Researcher: A proline just after a cysteine, at the start of a helix, marks this site on a thioredoxin family protein from Actinomycetes. The binder is an antibody Fv.

Target: MDIELLYFDGCPNWQIARDQIAEALAATGNAGTPIVLRAIDTQDEAEREAFPGSPTIRIDRVDAFGPTTGVGLTCRVYHTANGPAGAPTVPDLVEALRQAELRRH

Starting design: VH: EVQLQQSGPELVKPGASVKISCKASGYTFTDSIINWVKQSHGKNLEWIGLIFPRYNFIRYNQKFKGKATLTVDKSSRTAYMELLSLTSEDSAVYYCARQDYGELYSDVWGAGTTVTVSS VL: DIQMTQTTSSLSASLGDRVTISCRASQDIFELLHWYQQKPDGTVNLLIFYASNLHSGVPSRFSGSGSGTDYSLTISNLEQEDIATYFCQQAYQMPQTFGGGTKLEIK

The predicted pose of the binder on its target:
């Protein structure tokens, strides 16, 4: 299982997302799985990655919360059970990890 | 109740520096971002920068790099902004504002600190 | 930087009126748009976040709408306490930027 966190430093919620991914990995029996950090520093990088904003989380190279809109050095809105927010929730990440495990089997 | 208490008005001379405080209460200080905003002539709002105490993370608007320095004292739950090499263009009201954990907006604002740079 | 334009700098209306304040972004901001109220004493309150979500404790006569580049704040049944300057702000791209403000006065 490959976990990537794509981020833009101008949107600080990526640091919250990193902690949330670690907690979700522990909750699914995947503690210690590496989280690969990928900084997106330029507009050209954002376009090459189809980066929809920070934070973006890819599990096995697939955006865990797609489909997406927009590309750029921008902040991303997540639609959670508690309304819109600047990062996903731990329960959302747990579900995303479980869906990825089901796809591997 | 979430509150941000800012230090009082400052009258300073050109070339000096000033340090404005923003004391937080009613929430876990390290879990929220403090934004700083300049208001010129009672009108124009400009974002200066942010500090995220939990992660020791600071970002500035490019226009304010070298002018403003953001710090926190976690033990006193206080954020600070220092303005350097003051000119009349720095005369303004300065606000601190809380951006809660995982959000992209400022939900609580301080009352503002008036800085007057006299010639 | 993303420019935020509030073309109406001041607006005069009567108690009970319905008022709409406009805000336009220089590019799509994907509803990452907030509205703030600044009272005459300088007090700043969040009204609307993410274009259309009413902040806790804000009267229901306030509403926000829009998408893409065009956003608006609507105040129905205008009250005396609504005398203020209203600012839009985008948080889509750094640096965060504000509109020039719309000052609302009661006739």
């Amino acid at each position: 299982m490959d976990i990537e966190l794509l981020y833009f430093d101008g949107c600080p919620n990526w640091q919250i997302a990193r902690d949330q991914i670690a907690e979700a990995l522990a909750a699914t029996g995947n503690a210690g799985t590496p989280i690969v950090l990928r900084a997106i520093d330029t507009q050209d990088e954002a376009e090459r990655e189809a980066f929809p904003g920070s934070p973006t989380i890819r599990i096995d190279r697939v955006d865990a919360f797609g489909p997406t809109t927009g590309v750029g050095l921008t902040c991303r809105v997540y639609h959670t059970a508690n309304g819109p927010a600047g990062a996903p929730t731990v329960p959302d990440l747990v579900e995303a990890l479980r869906q990825a495990e089901l796809r591997r089997h | 109740e979430v509150q941000l208490q800012q230090s009082g008005p400052e009258l300073v001379k050109p070339g000096a520096s000033v340090k404005i405080s923003c004391k937080a209460s009613g929430y876990t200080f390290t879990d929220s971002i403090i934004n700083w905003v300049k208001q010129s002539h009672g009108k124009n709002l400009e974002w200066i920068g942010l500090i995220f105490p939990r992660y020791n993370f600071i970002r500035y608007n490019q226009k304010f790099k070298g002018k403003a320095t953001l710090t926190v004292d976690k033990s006193s739950r206080t954020a600070y902004m220092e303005l350097l090499s003051l000119t009349s263009e720095d005369s303004a009201v300065y606000y601190c504002a809380r951006q809660d954990y995982g959000e992209l907006y400022s939900d609580v604002w301080g009352a503002g600190t008036t800085v007057t740079v006299s010639s | 930087d993303i420019q935020m334009t509030q073309t109406t700098s001041s607006l005069s209306a009567s108690l009970g009126d319905r008022v709409t304040i406009s805000c336009r972004a220089s590019q799509d901001i994907f509803e990452l748009l907030h509205w703030y109220q600044q009272k005459p004493d300088g007090t700043v309150n969040l009204l609307i976040f993410y274009a259309s979500n009413l902040h806790s404790g804000v009267p229901s006569r306030f509403s926000g709408s829009g998408s893409g580049t065009d956003y608006s704040l609507t105040i129905s049944n205008l009250e005396q306490e609504d005398i203020a300057t209203y600012f839009c702000q985008q948080a889509y791209q750094m640096p965060q930027t504000f509109g020039g403000g719309t000052k609302l006065e009661i006739k």

How do they meet?

Modeller: Every structure and outcome here is a computed prediction, not a measurement. H: and L: mark the binder's heavy and light chains, each numbered sequentially; target residues have no prefix. The heavy chain surrounds that proline, P12, and follows its helix to D19. The light chain mainly covers the loops around C75 and P84.

Researcher: Suppose we introduce H:F52I, H:F57W and L:Q93N. What happens to binding?

Modeller: Predicted binding drops sharply. H:W57 adds W14 and L:N93 hydrogen-bonds to the L73 backbone, but H:I52 packs against P12 instead of I16, which H:Y55 also loses. Uncovering that hydrophobic residue may outweigh the gains. The starting design remains the baseline.

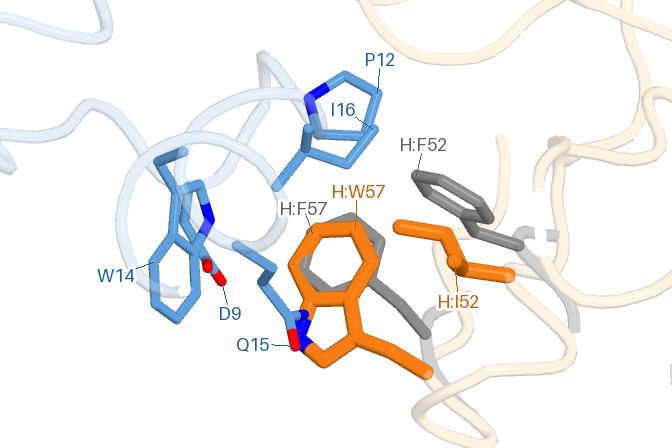
H:F57W and H:F52I, old side chains gray and new orange, with target D9, P12, W14, Q15 and I16 in blue. Here and below, any dashes link polar atoms that lie close in one sampled model; the text counts only contacts that most of the models share.

Researcher: Do H:Y55F, H:F57N, H:E103D and L:Y50K improve recognition?

Modeller: No, predicted recognition is far worse, with no reliable placement to explain why. Possible costs are the hydroxyl of H:Y55, which hydrogen-bonds to Q15 and D19 in the baseline, and the L:Y50 ring over V77, P84 and A85.

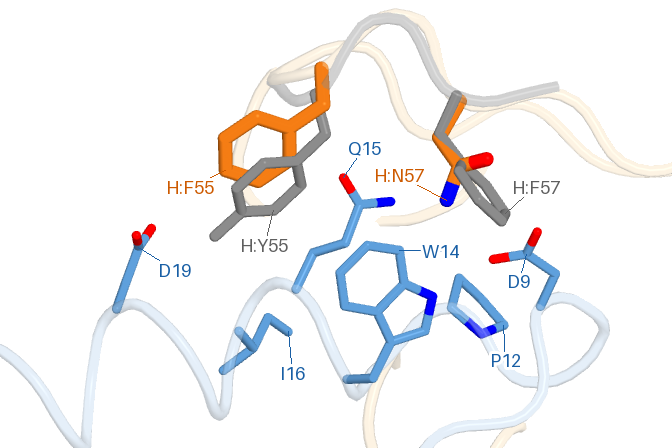
H:F57N and H:Y55F overlaid on the baseline pose, near P12, Q15 and D19.

Researcher: Would H:R59I, L:L32N, L:Y50E and L:Y92P be worth keeping?

Modeller: No, expected binding declines steeply, and the pose is uncertain. Isoleucine cannot keep the D9 salt bridge, polar groups replace the packing around V77, and proline may disrupt the backbone hydrogen bond to C75. Any could contribute.

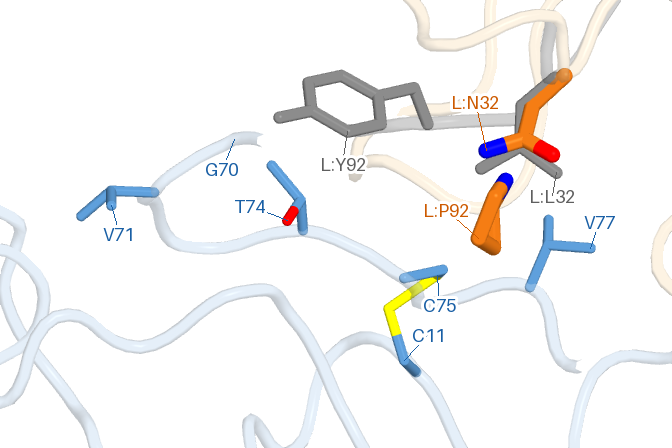
L:Y92P and L:L32N overlaid on the baseline pose, near T74, C75 and V77.

Researcher: Is the variant with H:F52Q, L:F30W and L:Y50F better, worse or the same as the baseline?

Modeller: Far worse, as modelled. Both new light-chain rings keep the old partners, but H:Q52 loses I16 and H:R54 loses its D19 salt bridge. New packing elsewhere against Q20 and P84 apparently cannot compensate.

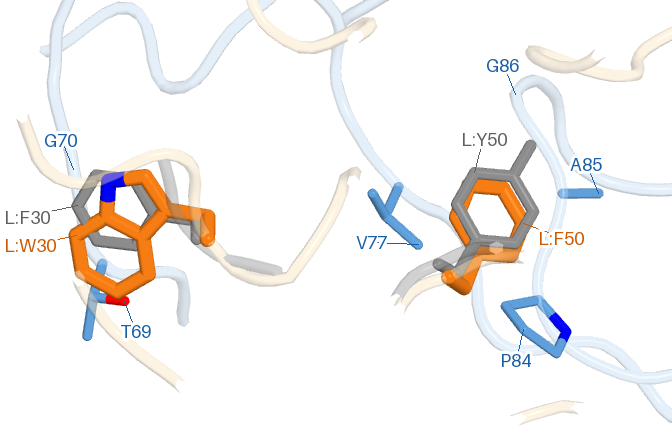
L:Y50F and L:F30W with T69, G70, V77 and P84.

Researcher: What happens with H:F57T, H:Y101E, H:E103Q and L:L32I?

Modeller: Predicted binding increases, and all four enter the baseline. H:T57 trades ring packing for a hydrogen bond to Q15. H:Q103 keeps its backbone bond to N13, adds one to the P84 backbone and rests against A85; unlike glutamate, its amide can donate to a carbonyl. H:R59 also gains a bond to the D9 backbone.

These gains plausibly offset the lost H:R54 salt bridge and thinner packing: H:E101 only grazes I16, and L:I32 keeps V77 but loses C75. No substitution can be credited alone.

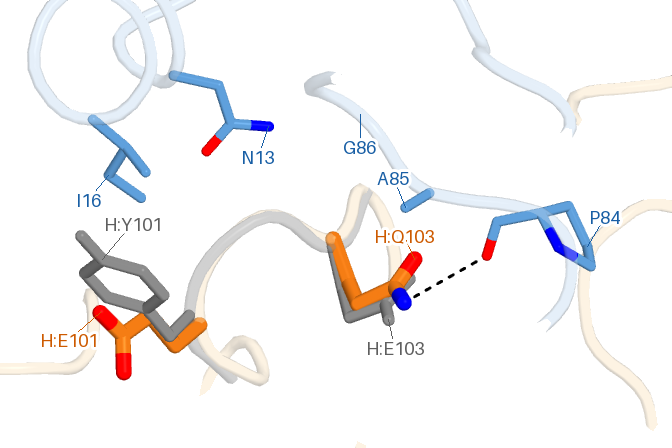
H:E103Q and H:Y101E with N13, I16, P84 and A85.

Researcher: Do H:R54F, H:R59K and H:G102L confer improved recognition?

Modeller: No, computed recognition worsens greatly. H:L102 reaches I16 and keeps its backbone bond to G86, but both it and H:Q103 lose their bonds to N13, suggesting that a side chain disturbs this loop. H:K59 retains the D9 salt bridge without the backbone bond, while H:F54 stays peripheral.

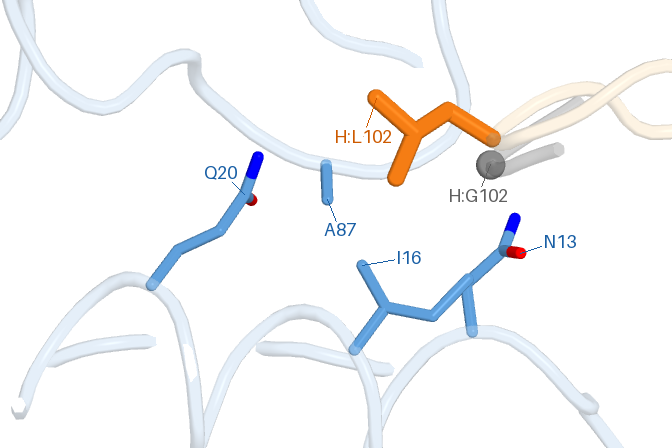
H:G102L with N13, I16, Q20 and A87.

Researcher: If adopted, would H:R54Y, H:G102D, L:F49Y and L:Y92F be worth keeping?

Modeller: No, predicted binding falls heavily. H:Y54 and L:Y49 remain marginal, and L:F92 preserves the T74 and C75 contacts. The likeliest cause is H:D102, which loses the N13 bond and brings a charge near hydrophobic I16.

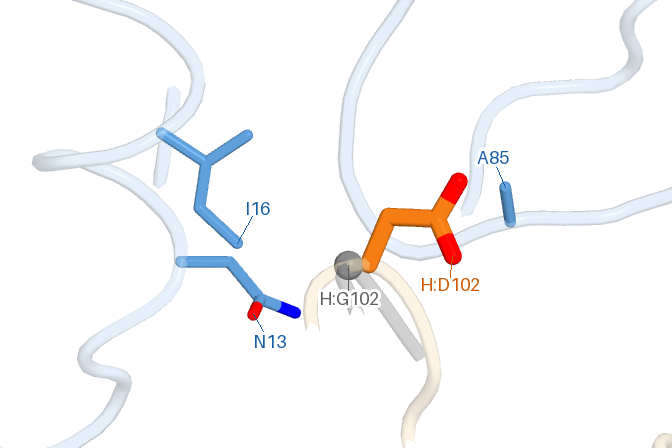
H:G102D with N13, I16 and A85.

Researcher: How does the variant with H:L104A, L:I32V and L:N53G compare with the baseline?

Modeller: It is predicted to be far worse. L:V32 still reaches V77, but H:A104 loses C75 and L:G53 loses P84. Hydrogen bonds from H:Y55 and H:Q103 to the target backbone also disappear. The shorter side chains probably leave the interface underfilled.

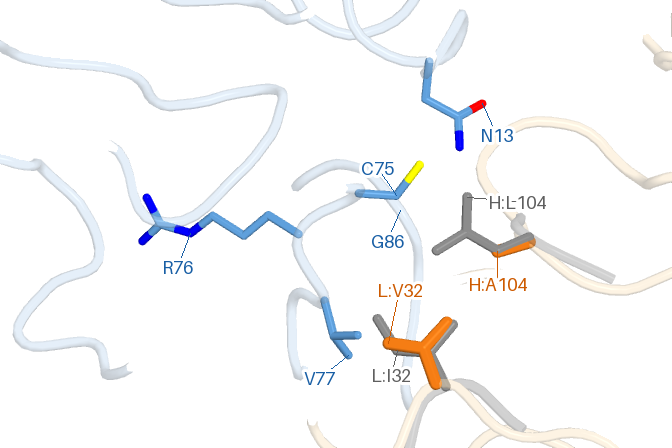
H:L104A and L:I32V with C75 and V77.

Researcher: Suppose we introduce H:G102N, L:I32L, L:Y50F and L:Y92N. What happens?

Modeller: Expected binding decreases sharply. H:N102 gains packing and a bond to the A87 backbone but gives up N13. L:N92 hydrogen-bonds to T74 but loses the backbone pairing with C75. L:L32 regains C75 and L:F50 keeps V77 and P84, so the lost backbone bonds seem the likelier cost.

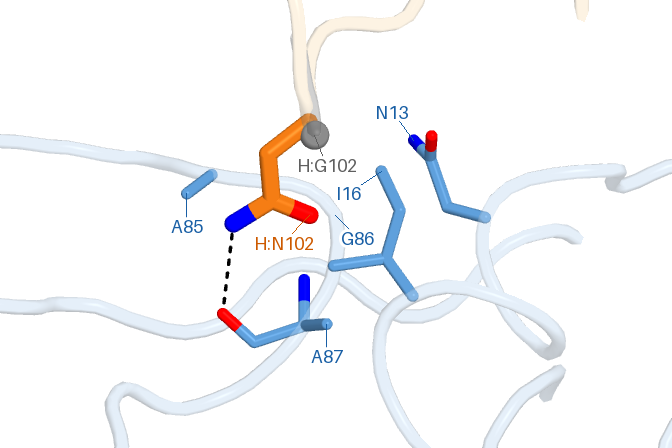
H:G102N with N13, I16, G86 and A87.

Researcher: Does combining H:G102N and L:Y50F with L:Y92F improve recognition?

Modeller: No, modelled recognition worsens, though less severely than in the previous step. L:F92 keeps the C75 backbone bond, which may soften the loss, although L:32 also differs between these variants. H:N102 again exchanges N13 for A87, and H:Q103 loses A85.

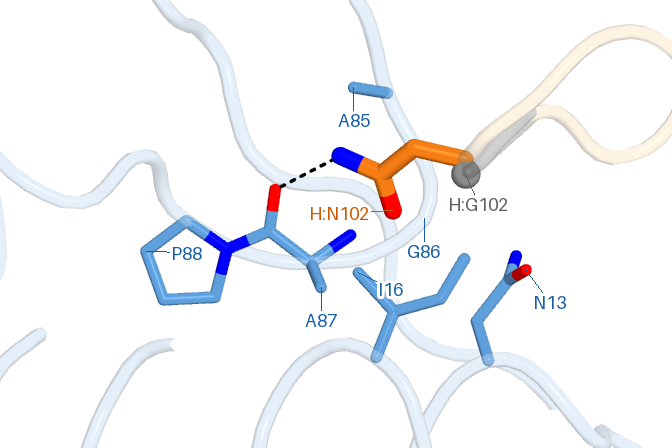
H:G102N with N13, A85, G86 and A87.

Researcher: Would L:N53Y, L:A91T and L:Q93M be worth adopting?

Modeller: Yes, predicted binding improves, and all three join the baseline. The contacts don't explain it: L:Y53 lies against P84 as asparagine does, L:T91 still only brushes C75, and L:M93 skims L73 and T74. Aromatic rings often stack well on proline, but that is only a possibility here.

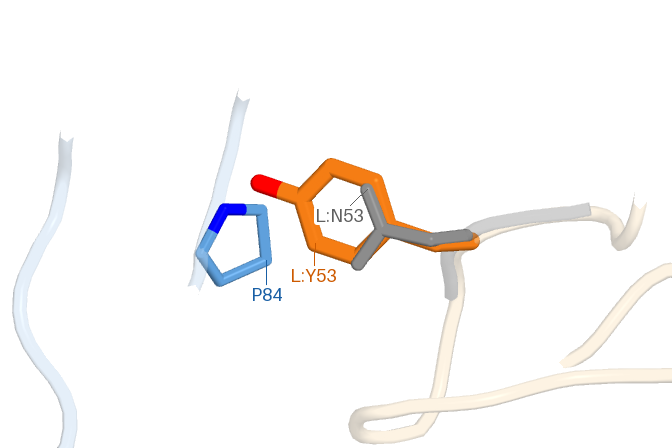
L:N53Y beside P84.

Researcher: Is the variant with H:R54N, H:G102F and L:T91F better, worse or the same?

Modeller: Worse, by prediction. L:F91 packs against C75 and H:F102 against I16 and Q20, while H:N54 has no stable contact. H:F102 loses the N13 bond, though H:E101 gains one. H:F52 and H:Y55 both lose I16, so the new heavy-chain ring may displace established packing.

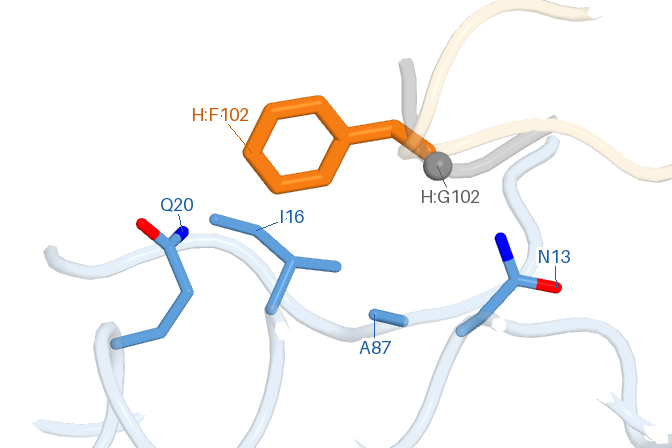
H:G102F with N13, I16, Q20 and A87.

Researcher: What do H:Y55H, H:L104Q and L:Y50Q do to binding?

Modeller: Computed binding decreases greatly, and no dependable pose emerges. Glutamines presumably suit the nonpolar patch of C75, V77 and P84 poorly, and histidine may not reproduce tyrosine's bonds to Q15 and D19.

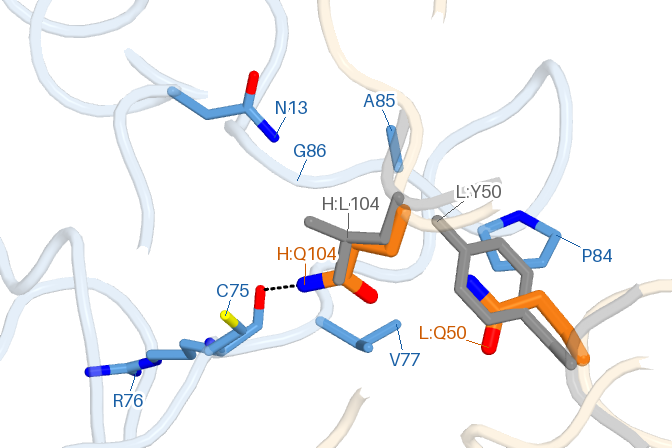
H:L104Q and L:Y50Q with C75, V77 and P84.

Researcher: Do H:L50R, H:F52M and L:Y50R give better recognition?

Modeller: No, predicted recognition is far poorer, and the binder cannot be placed with confidence. In the baseline these positions cover P12, I16, V77 and P84. Burying arginines against such uncharged surfaces is probably costly.

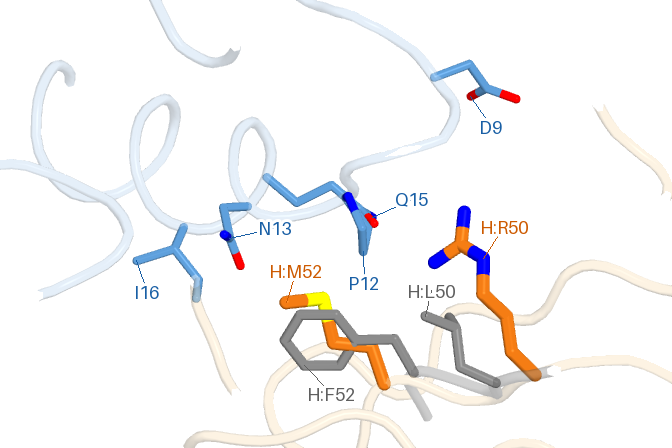
H:F52M and H:L50R with P12, N13 and I16.

Researcher: Would L:F30L, L:F49L, L:Y50T and L:Y53M be worth keeping?

Modeller: No, expected binding declines. L:L49, L:T50 and L:M53 all contact P84, but L:T50 loses V77 and L:L30 only grazes G70. H:L104 gains V77 and A85, while H:G102 loses its N13 bond and H:Q103 its P84 bond. Removing the rings may let that heavy-chain loop shift.

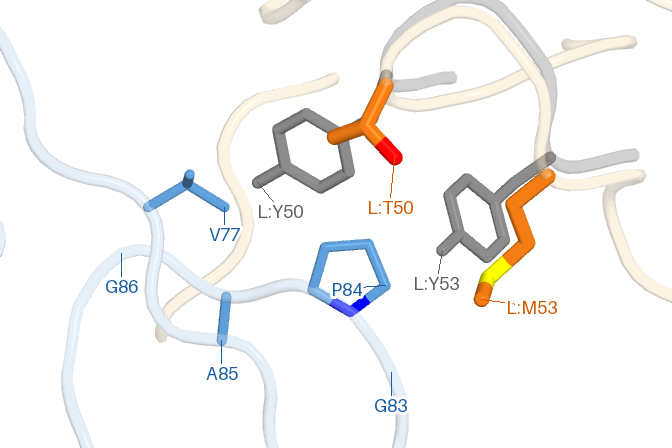
L:Y50T and L:Y53M with V77, G83 and P84.

Researcher: Which design is best overall?

Modeller: The one carrying H:F57T, H:Y101E, H:E103Q, L:L32I, L:N53Y, L:A91T and L:Q93M. It is predicted to bind far better than the start, with a confidently modelled interface.

Final design: VH: EVQLQQSGPELVKPGASVKISCKASGYTFTDSIINWVKQSHGKNLEWIGLIFPRYNTIRYNQKFKGKATLTVDKSSRTAYMELLSLTSEDSAVYYCARQDEGQLYSDVWGAGTTVTVSS VL: DIQMTQTTSSLSASLGDRVTISCRASQDIFEILHWYQQKPDGTVNLLIFYASYLHSGVPSRFSGSGSGTDYSLTISNLEQEDIATYFCQQTYMMPQTFGGGTKLEIK

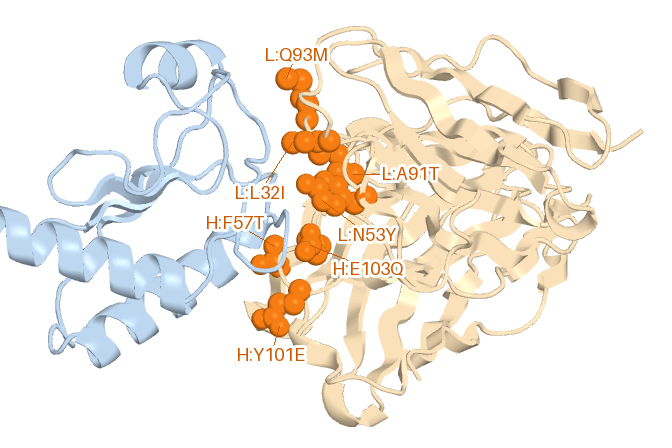
The final complex, target pale blue and binder pale orange, with side chains that differ from the start as orange spheres.

Researcher: What does this target want from a binder?

Modeller: Substitutions come in groups, so individual preferences are inferences. Along the helix, the predictions favor hydrophobic H:L50 and H:F52 over P12 and I16, edged by polar partners: H:Y55 for Q15 and D19, H:T57 for Q15, and positively charged H:R59 for D9.

Between helix and loops, they favor glycine at H:102, whose backbone bonds to both N13 and G86, and a neutral donor at H:103 for the P84 backbone. Across the loops, they favor aliphatic H:L104 and L:I32 on C75 and V77, aromatic L:Y50 and L:Y53 around P84, and a ring at L:92 with its backbone paired to C75.

They disfavor every replacement tried for H:G102, smaller side chains over the nonpolar patches, and charged or long polar residues at L:50. Extra contacts generally don't pay when they cost those backbone bonds or the aromatic cover on I16.